The target was the 30S ribosomal protein S3ae from a Candidatus Pacearchaeota archaeon: MAEQSKKIVRKKFFDVSIPLTASKVKLYASNEQELNNRVANIDMTKNLKGKNVELKARIIYKDGKLDSELVSLIVLPSYIRRTMRRGIDYIEDSFKTSCKDAELIIKPFMITRNHISRNLRKEVRNATRKFLEGYSNIKTVKELFSELMTNKLQRSISLKVKKIYPLAFCEIRWIEVIGPPIKKKTEVQEEPVETTQ

The starting design was an 82-residue minibinder: DEEEEFYRELARQAKEALRGRDPEARRRMIAKFRRLVRRAAESGDEELGLDYLMIFGQAVIDDPEGLEAFREIEDEFWREIQ

Predicted complex (target, then binder):
Amino acid sequence: MAEQSKKIVRKKFFDVSIPLTASKVKLYASNEQELNNRVANIDMTKNLKGKNVELKARIIYKDGKLDSELVSLIVLPSYIRRTMRRGIDYIEDSFKTSCKDAELIIKPFMITRNHISRNLRKEVRNATRKFLEGYSNIKTVKELFSELMTNKLQRSISLKVKKIYPLAFCEIRWIEVIGPPIKKKTEVQEEPVETTQ
Amino acid sequence: DEEEEFYRELARQAKEALRGRDPEARRRMIAKFRRLVRRAAESGDEELGLDYLMIFGQAVIDDPEGLEAFREIEDEFWREIQ
Repeated sequence: MAEQSKKIVRKKFFDVSIPLTASKVKLYASNEQELNNRVANIDMTKNLKGKNVELKARIIYKDGKLDSELVSLIVLPSYIRRTMRRGIDYIEDSFKTSCKDAELIIKPFMITRNHISRNLRKEVRNATRKFLEGYSNIKTVKELFSELMTNKLQRSISLKVKKIYPLAFCEIRWIEVIGPPIKKKTEVQEEPVETTQ
Repeated sequence: DEEEEFYRELARQAKEALRGRDPEARRRMIAKFRRLVRRAAESGDEELGLDYLMIFGQAVIDDPEGLEAFREIEDEFWREIQ
């Protein structure tokens, strides 16, 4: 009996739009369903005026339509290295937080104007984390990525921290979707005084 | 200390008005935050404007219409301080 021949499936390119960009990526696959959950890398350096940035988008195939959602934005080490100088301090952090539609990991990177004390660096780090945790809660992934691409989030951090210490440089060097949103811890929920009888 | 208490009371008032069932109280509170953010931006107190935005955003965090108002006020803020 002849060996059953494998069905020949020809591969072709599919176009998928990337949110917040005018870009489409061409992905090579046998069919659209094969693309589901694939991650595409997009170099956004030209679009962000010299900031060396890599976007990642996850492909979604649903109801016969190819779409995508942004899952990470990373500032490349080459850009971060250009900000490094002597006579200053670097403040970094890495933490998980939730936004309206996802759980995130966020890694801020900040540079002081001169050497500052360890306590002051800790104070800046803590204030930045607290701000980002609160701010991300009211935003979606798409909104956060948009604000990162336009430097609004970075400026917000700098403005918020200014009372403690005015930064020379502020960036989010890494933001990544790591899962669905985590339910917020609740005390007794603020029970509205909905009615008095 | 005094500043922290001010923000806490403002946040409490915002949640009461924006999450309550009185449409007039809700409209007044939205207008109040729009004025507060605008004045902060016009006076150059950008951090205060961000604090007002954060308080408002948290108060309407689960409210799609409230979040639309938040985005409008936020857009106005960024236009003013550009």

The site was a mostly helical, lysine-rich surface running from target F131 to K163, joined by K100 on a loop. The binder met it mainly with its third and fourth helices. All structures and binding effects here were computed, and none was measured. Each trial was compared with the baseline, the best design up to that point.

## Trial 1

Replacing E with A at position 74 ranked worse. In the binder's fourth helix, E74 had hydrogen-bonded to target Y135 and formed a salt bridge with K139. The variant could not be placed reliably, suggesting that these bonds outweighed any repulsion from nearby target E147.

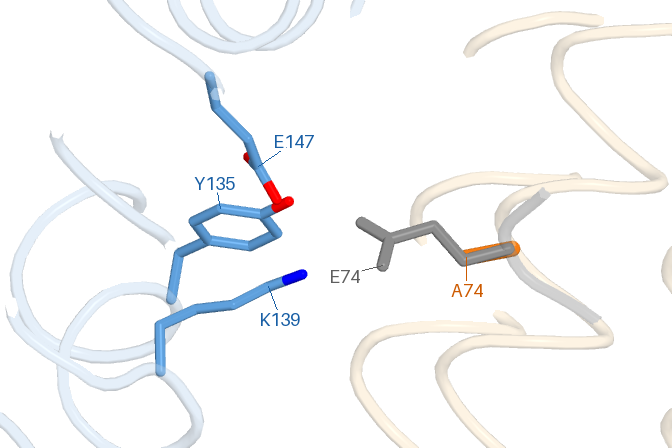
E to A at position 74, overlaid on the baseline pose near Y135, K139 and E147, with the old side chain gray, the new one orange and target residues blue. Each close-up shows one of several predicted models, with close polar atoms joined by dashes; the text follows the consensus of the predictions, so the two can differ.

## Trial 2

I to K at position 61 was predicted to boost binding greatly. This third-helix residue kept its backbone hydrogen bond to target K100 and its contact with I138, and now hydrogen-bonded to N137. Lysine probably suited the spot because its carbon chain could cover a greasy neighbor while reaching a polar one. The variant became the baseline.

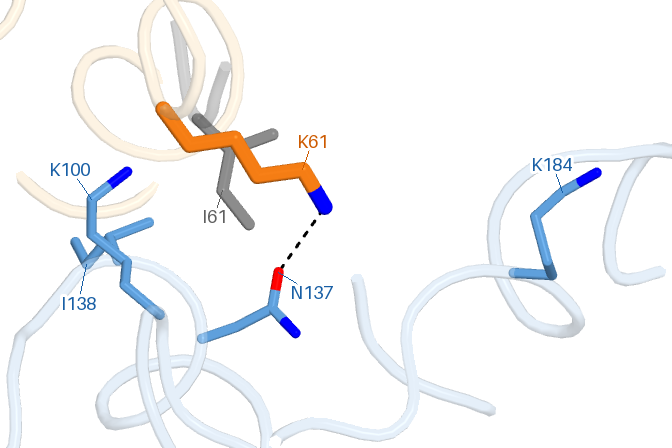
I to K at position 61, with target K100, N137 and I138.

## Trial 3

E to D at position 46 was predicted to be harmless, with no gain to carry forward. The shorter acid, in the third helix, still lay against target L159 but lost the salt bridge to R155, which apparently contributed little.

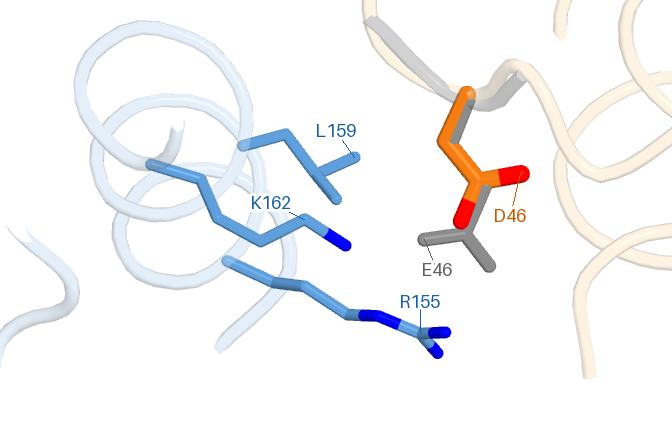
E to D at position 46, with target R155, L159 and K162.

## Trial 4

With L to E at position 67, the design ranked about the same, so the baseline stood. This fourth-helix residue traded nonpolar contact with target K100 for a salt bridge. Binder Q58 and K61 meanwhile lost their hydrogen bonds to target G134 and K100, so gains and losses may have cancelled.

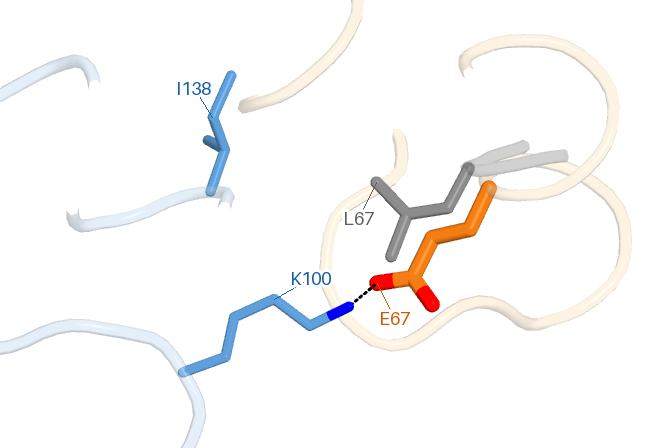
L to E at position 67, with target K100 and I138.

## Trial 5

Together, G to W at position 57 and L to A at position 67 were expected to reduce affinity sharply. Binder G57 had only grazed target I138, while L67 had rested against K100. No dependable pose emerged. Tryptophan may have crowded the third helix's binding face, but its effect could not be separated from trimming the leucine.

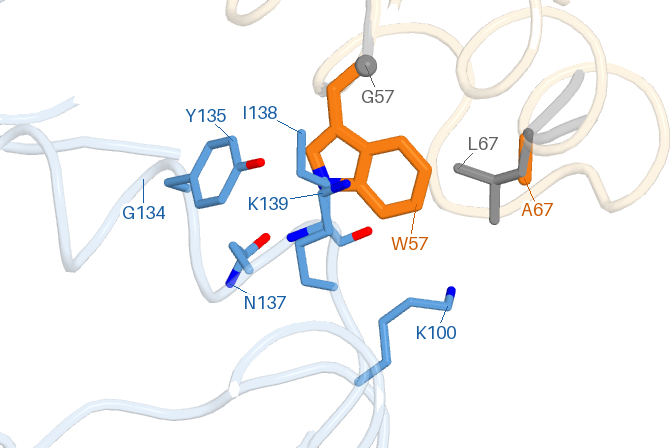
G to W at position 57 and L to A at position 67, overlaid on the baseline pose near target K100, G134 and I138.

## Trial 6

K to W at position 61 ranked far worse. The binder shifted to another pose, with the tryptophan against target M84 instead of K100, N137 and I138. A rigid, bulky ring presumably could not reproduce lysine's fit.

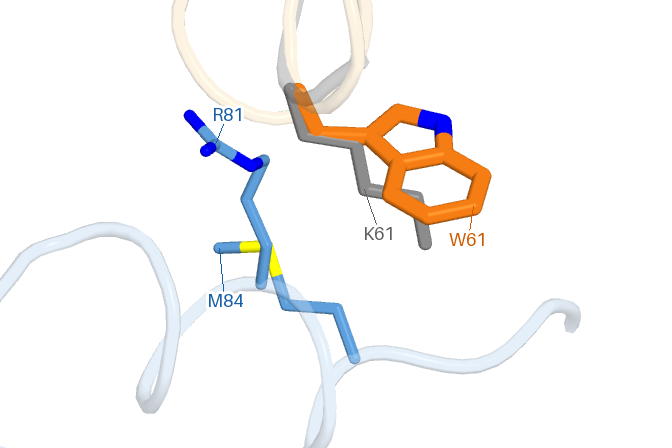
K to W at position 61, superposed, with target R81 and M84.

## Trial 7

Combining Q to T at position 58 with K to D at position 61 was predicted to be very harmful. Binder T58 lost glutamine's hydrogen bond to the backbone of target G134 and hardly reached I138. Binder D61 kept only its backbone bond to K100. Both side chains were plausibly too short, though neither was tested alone.

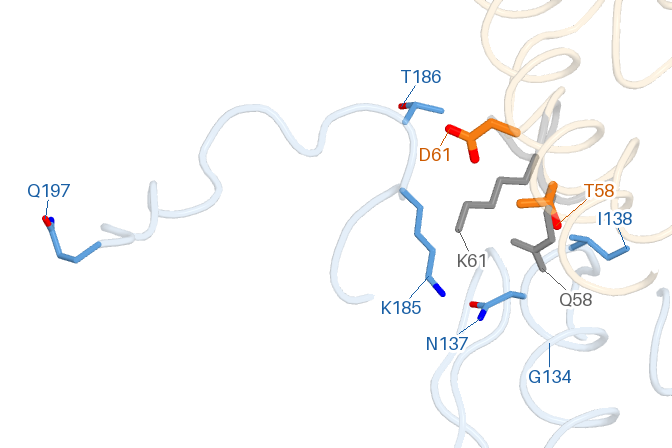
Q to T at position 58 and K to D at position 61, with target G134, N137 and I138.

## Trial 8

L to R at position 50, paired with E to I at position 74, was predicted to diminish binding severely. Binder L50, in the third helix, had nestled against target F131 and S156, and E74 had bonded to Y135 and K139. The pose became uncertain. Adding positive charge and removing an acid could each have been costly on this basic surface.

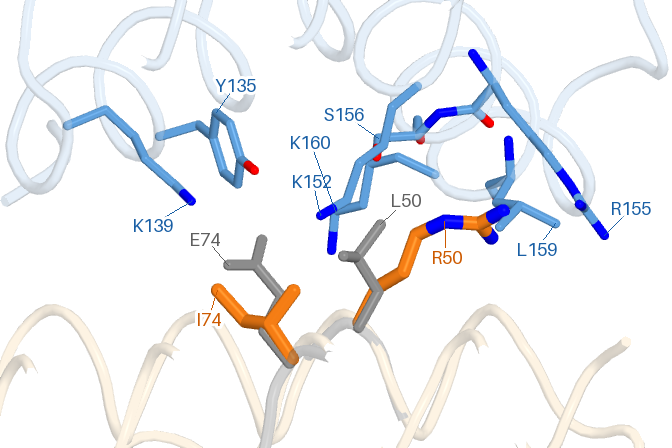
L to R at position 50 and E to I at position 74, overlaid on the baseline pose near target Y135, K139 and S156.

## Trial 9

E to L at position 3, E to N at position 74 and W to I at position 78 together ranked far worse. They removed the acids that had paired with target K163 and K139, and a fourth-helix ring that had covered K152, R155, S156 and L159. With no trustworthy pose, the loss could not be apportioned.

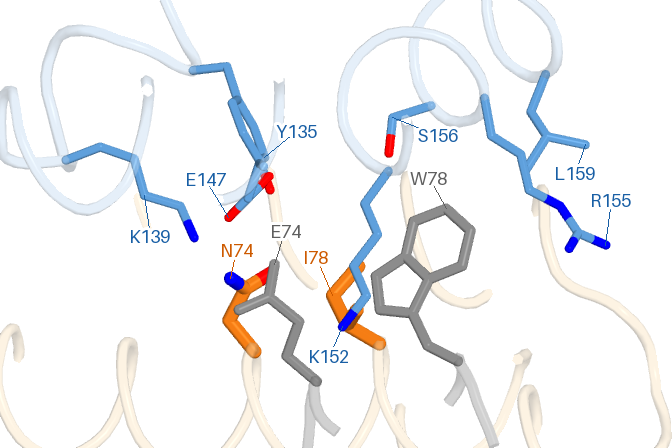
E to N at position 74 and W to I at position 78, with target Y135, K139, K152 and R155.

## Trial 10

E to Q at position 47 left predicted affinity essentially unchanged and was not kept. This third-helix residue stayed against target K163 and added a hydrogen bond to the backbone of K160. The glutamate had no salt bridge in this baseline, perhaps explaining why its charge was dispensable.

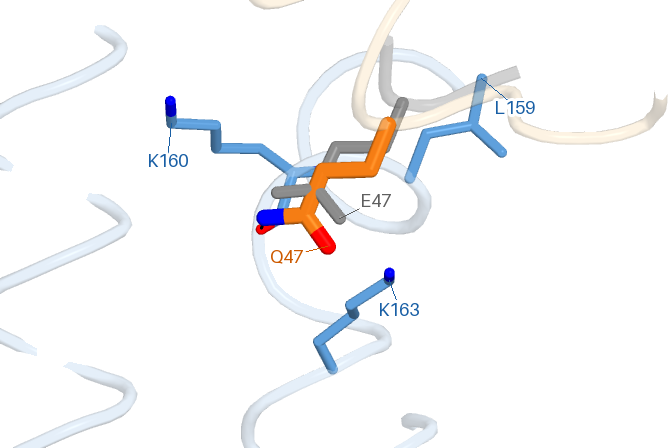
E to Q at position 47, with target L159, K160 and K163.

## Trial 11

D to W at position 75 made no real difference to the ranking, and the baseline stayed. The fourth-helix aspartate had merely brushed target K152, and tryptophan found no lasting partner, so its bulk seemingly went unused.

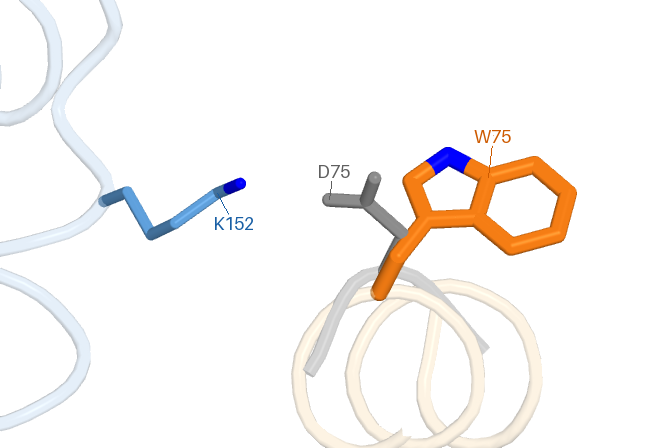
D to W at position 75, with target K152.

## Trial 12

K to A at position 15, E to D at position 46 and L to Y at position 67 were jointly expected to enhance affinity. Binder position 15, in the first helix, had no stable contact before or after, and D46 again gave up target R155. Binder Y67 left K100, lay against target E143 and hydrogen-bonded to both E143 and the backbone of I138, while binder Q58 gained a bond to N137. Tyrosine's ring and hydroxyl offered a plausible explanation, though that replacement was not isolated. All three entered the baseline.

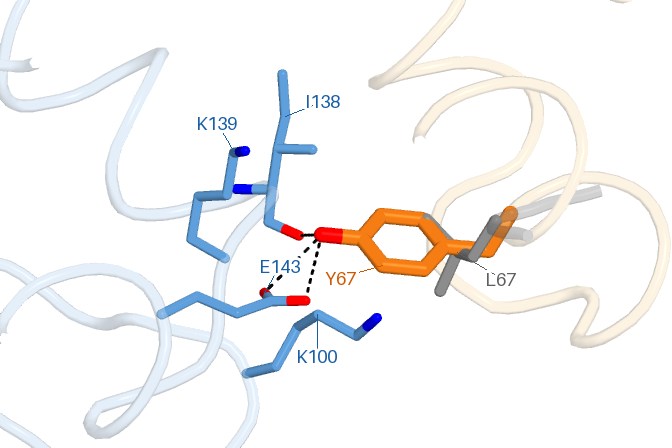
L to Y at position 67, with target K100, I138 and E143.

## Trial 13

R to Y at position 71 was predicted to be harmful. The fourth-helix arginine had formed a salt bridge with target E143, despite sitting near K139. Tyrosine could not supply that charge, which may explain why the binder moved, leaving the ring against target P77.

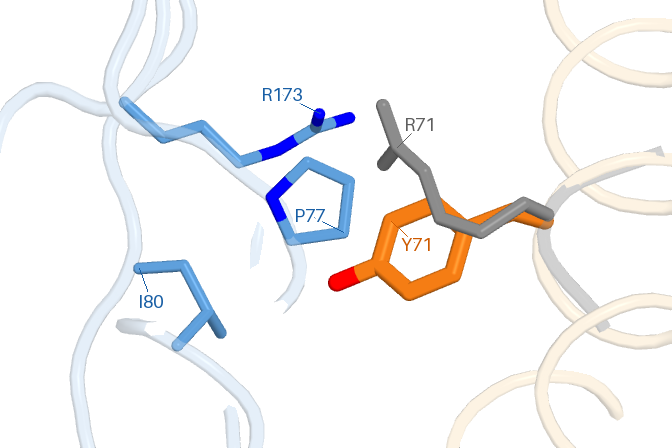
R to Y at position 71, superposed, with target P77, I80 and R173.

## Trial 14

The pair E to Q at position 47 and I to R at position 81 ranked far worse. In this baseline, binder E47 had salt bridges to target K160 and K163, and the backbone of binder I81 bonded to R155. In the altered pose, Q47 met target R118, K122 and R125, while R81 had no persistent contact. Arginine may have been repelled by R155, but glutamine, tolerated earlier, now also cost salt bridges.

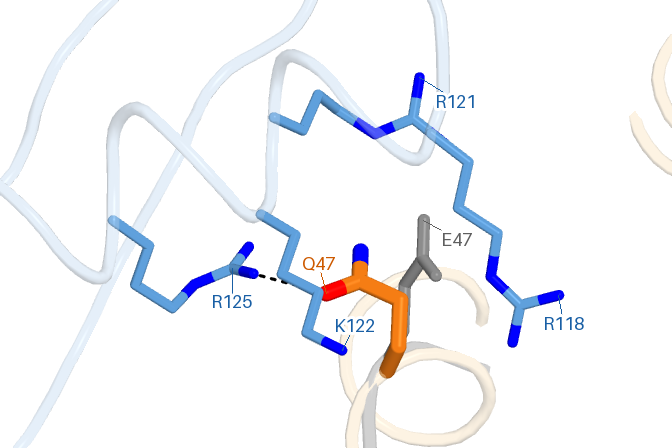
E to Q at position 47, superposed, with target R118, K122 and R125.

## Trial 15

E to R at position 3 with D to Q at position 62 was predicted to boost binding. The contacts at these positions did not explain it: binder R3, in the first helix, sat near the like-charged target K163, and loop position 62 had no regular partner either way. Elsewhere, binder E74 gained a salt bridge to target K152 and binder F77 met L159. Both replacements were carried forward.

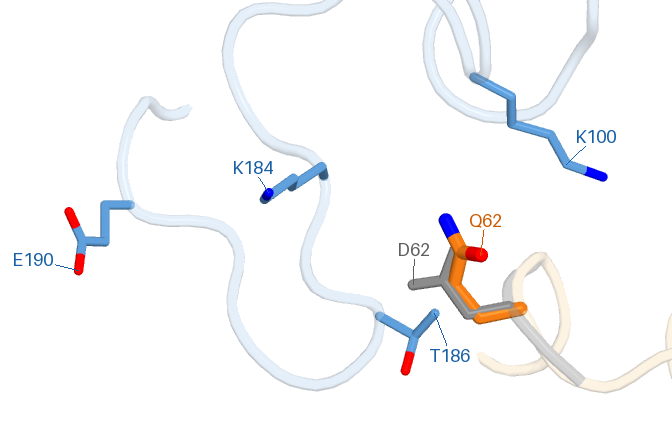
D to Q at position 62, with target K100, K184, T186 and E190.

## Trial 16

D to E at position 45, K to L at position 61 and F to Y at position 77 were together expected to reduce affinity greatly. Binder loop residue 45 lost its salt bridge to target K163, L61 kept I138 but lost its bonds to K100 and N137, and Y77, in the fourth helix, scarcely reached L159. Any of these losses could have mattered.

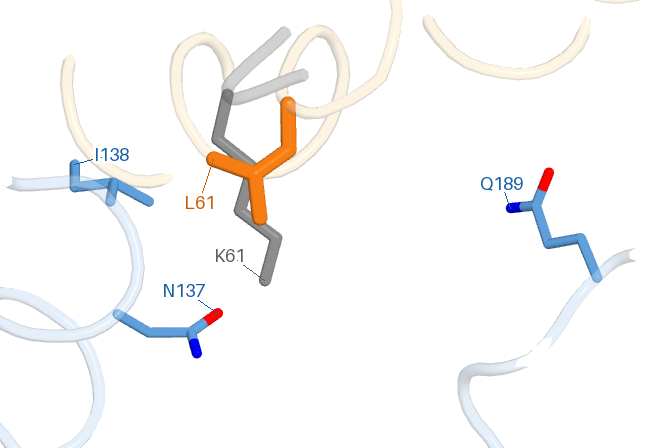
K to L at position 61, with target N137 and I138.

## Trial 17

With K to N at position 61, E to N at position 74 and F to A at position 77, the design ranked worse. The binder left its usual pose: N61 bonded to target Y90, E92, R121 and R125, N74 bonded to the backbone of R85, and A77 had no consistent contact. The new bonds apparently did not make up for those lost around N137, Y135 and K139, or for the contact with L159.

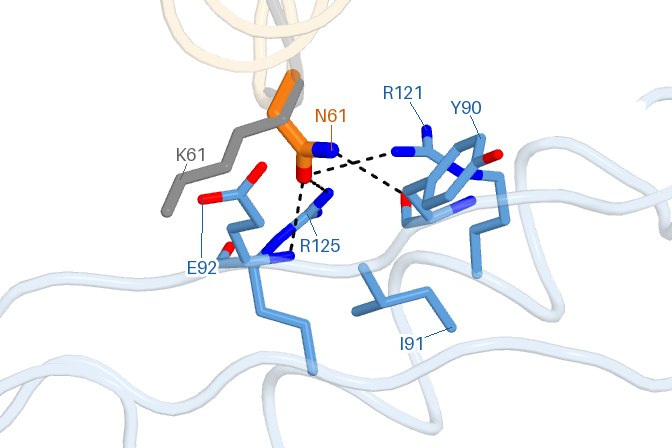
K to N at position 61, superposed, with target Y90, E92, R121 and R125.

## The resulting design

The best design came from trial 15 and carried the replacements of trials 2, 12 and 15. It ranked far better than the start, with a confidently predicted interface: DEREEFYRELARQAAEALRGRDPEARRRMIAKFRRLVRRAAESGDDELGLDYLMIFGQAVKQDPEGYEAFREIEDEFWREIQ

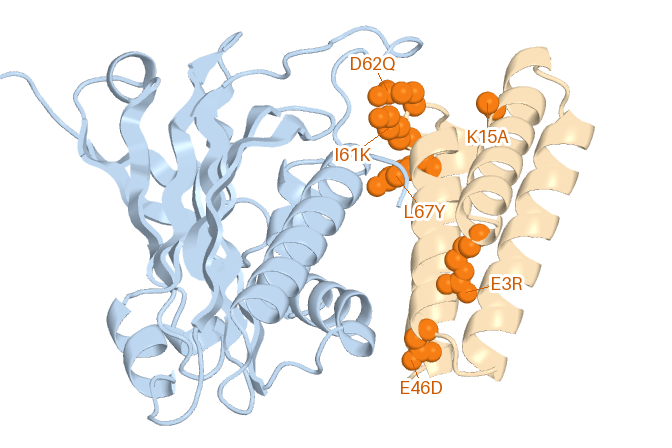
The final complex, with the target pale blue, the binder pale orange and side chains differing from the start as orange spheres.

The predictions favored a nonpolar center surrounded by well-placed polar groups. Binder M54 and F70 covered the target patch around Y135 and I138, while L50, F77 and W78 lay along the helix from K152 to K160, although none of these was varied alone.

The clearest preferences were for lysine at binder position 61, reaching target N137 across I138; glutamate at 74, meeting Y135, K139 and K152; and arginine at 71, paired with E143. With less direct support, the predictions favored glutamine at 58 and tyrosine at 67, both bonding to exposed target backbone, and acids at 45, 47 and 51 facing K160 and K163.

They disfavored tryptophan at 61 and removing the charge at 71 or 74. Bulk at 57 and arginine at 50 or 81 also looked best avoided, though each appeared only alongside another replacement.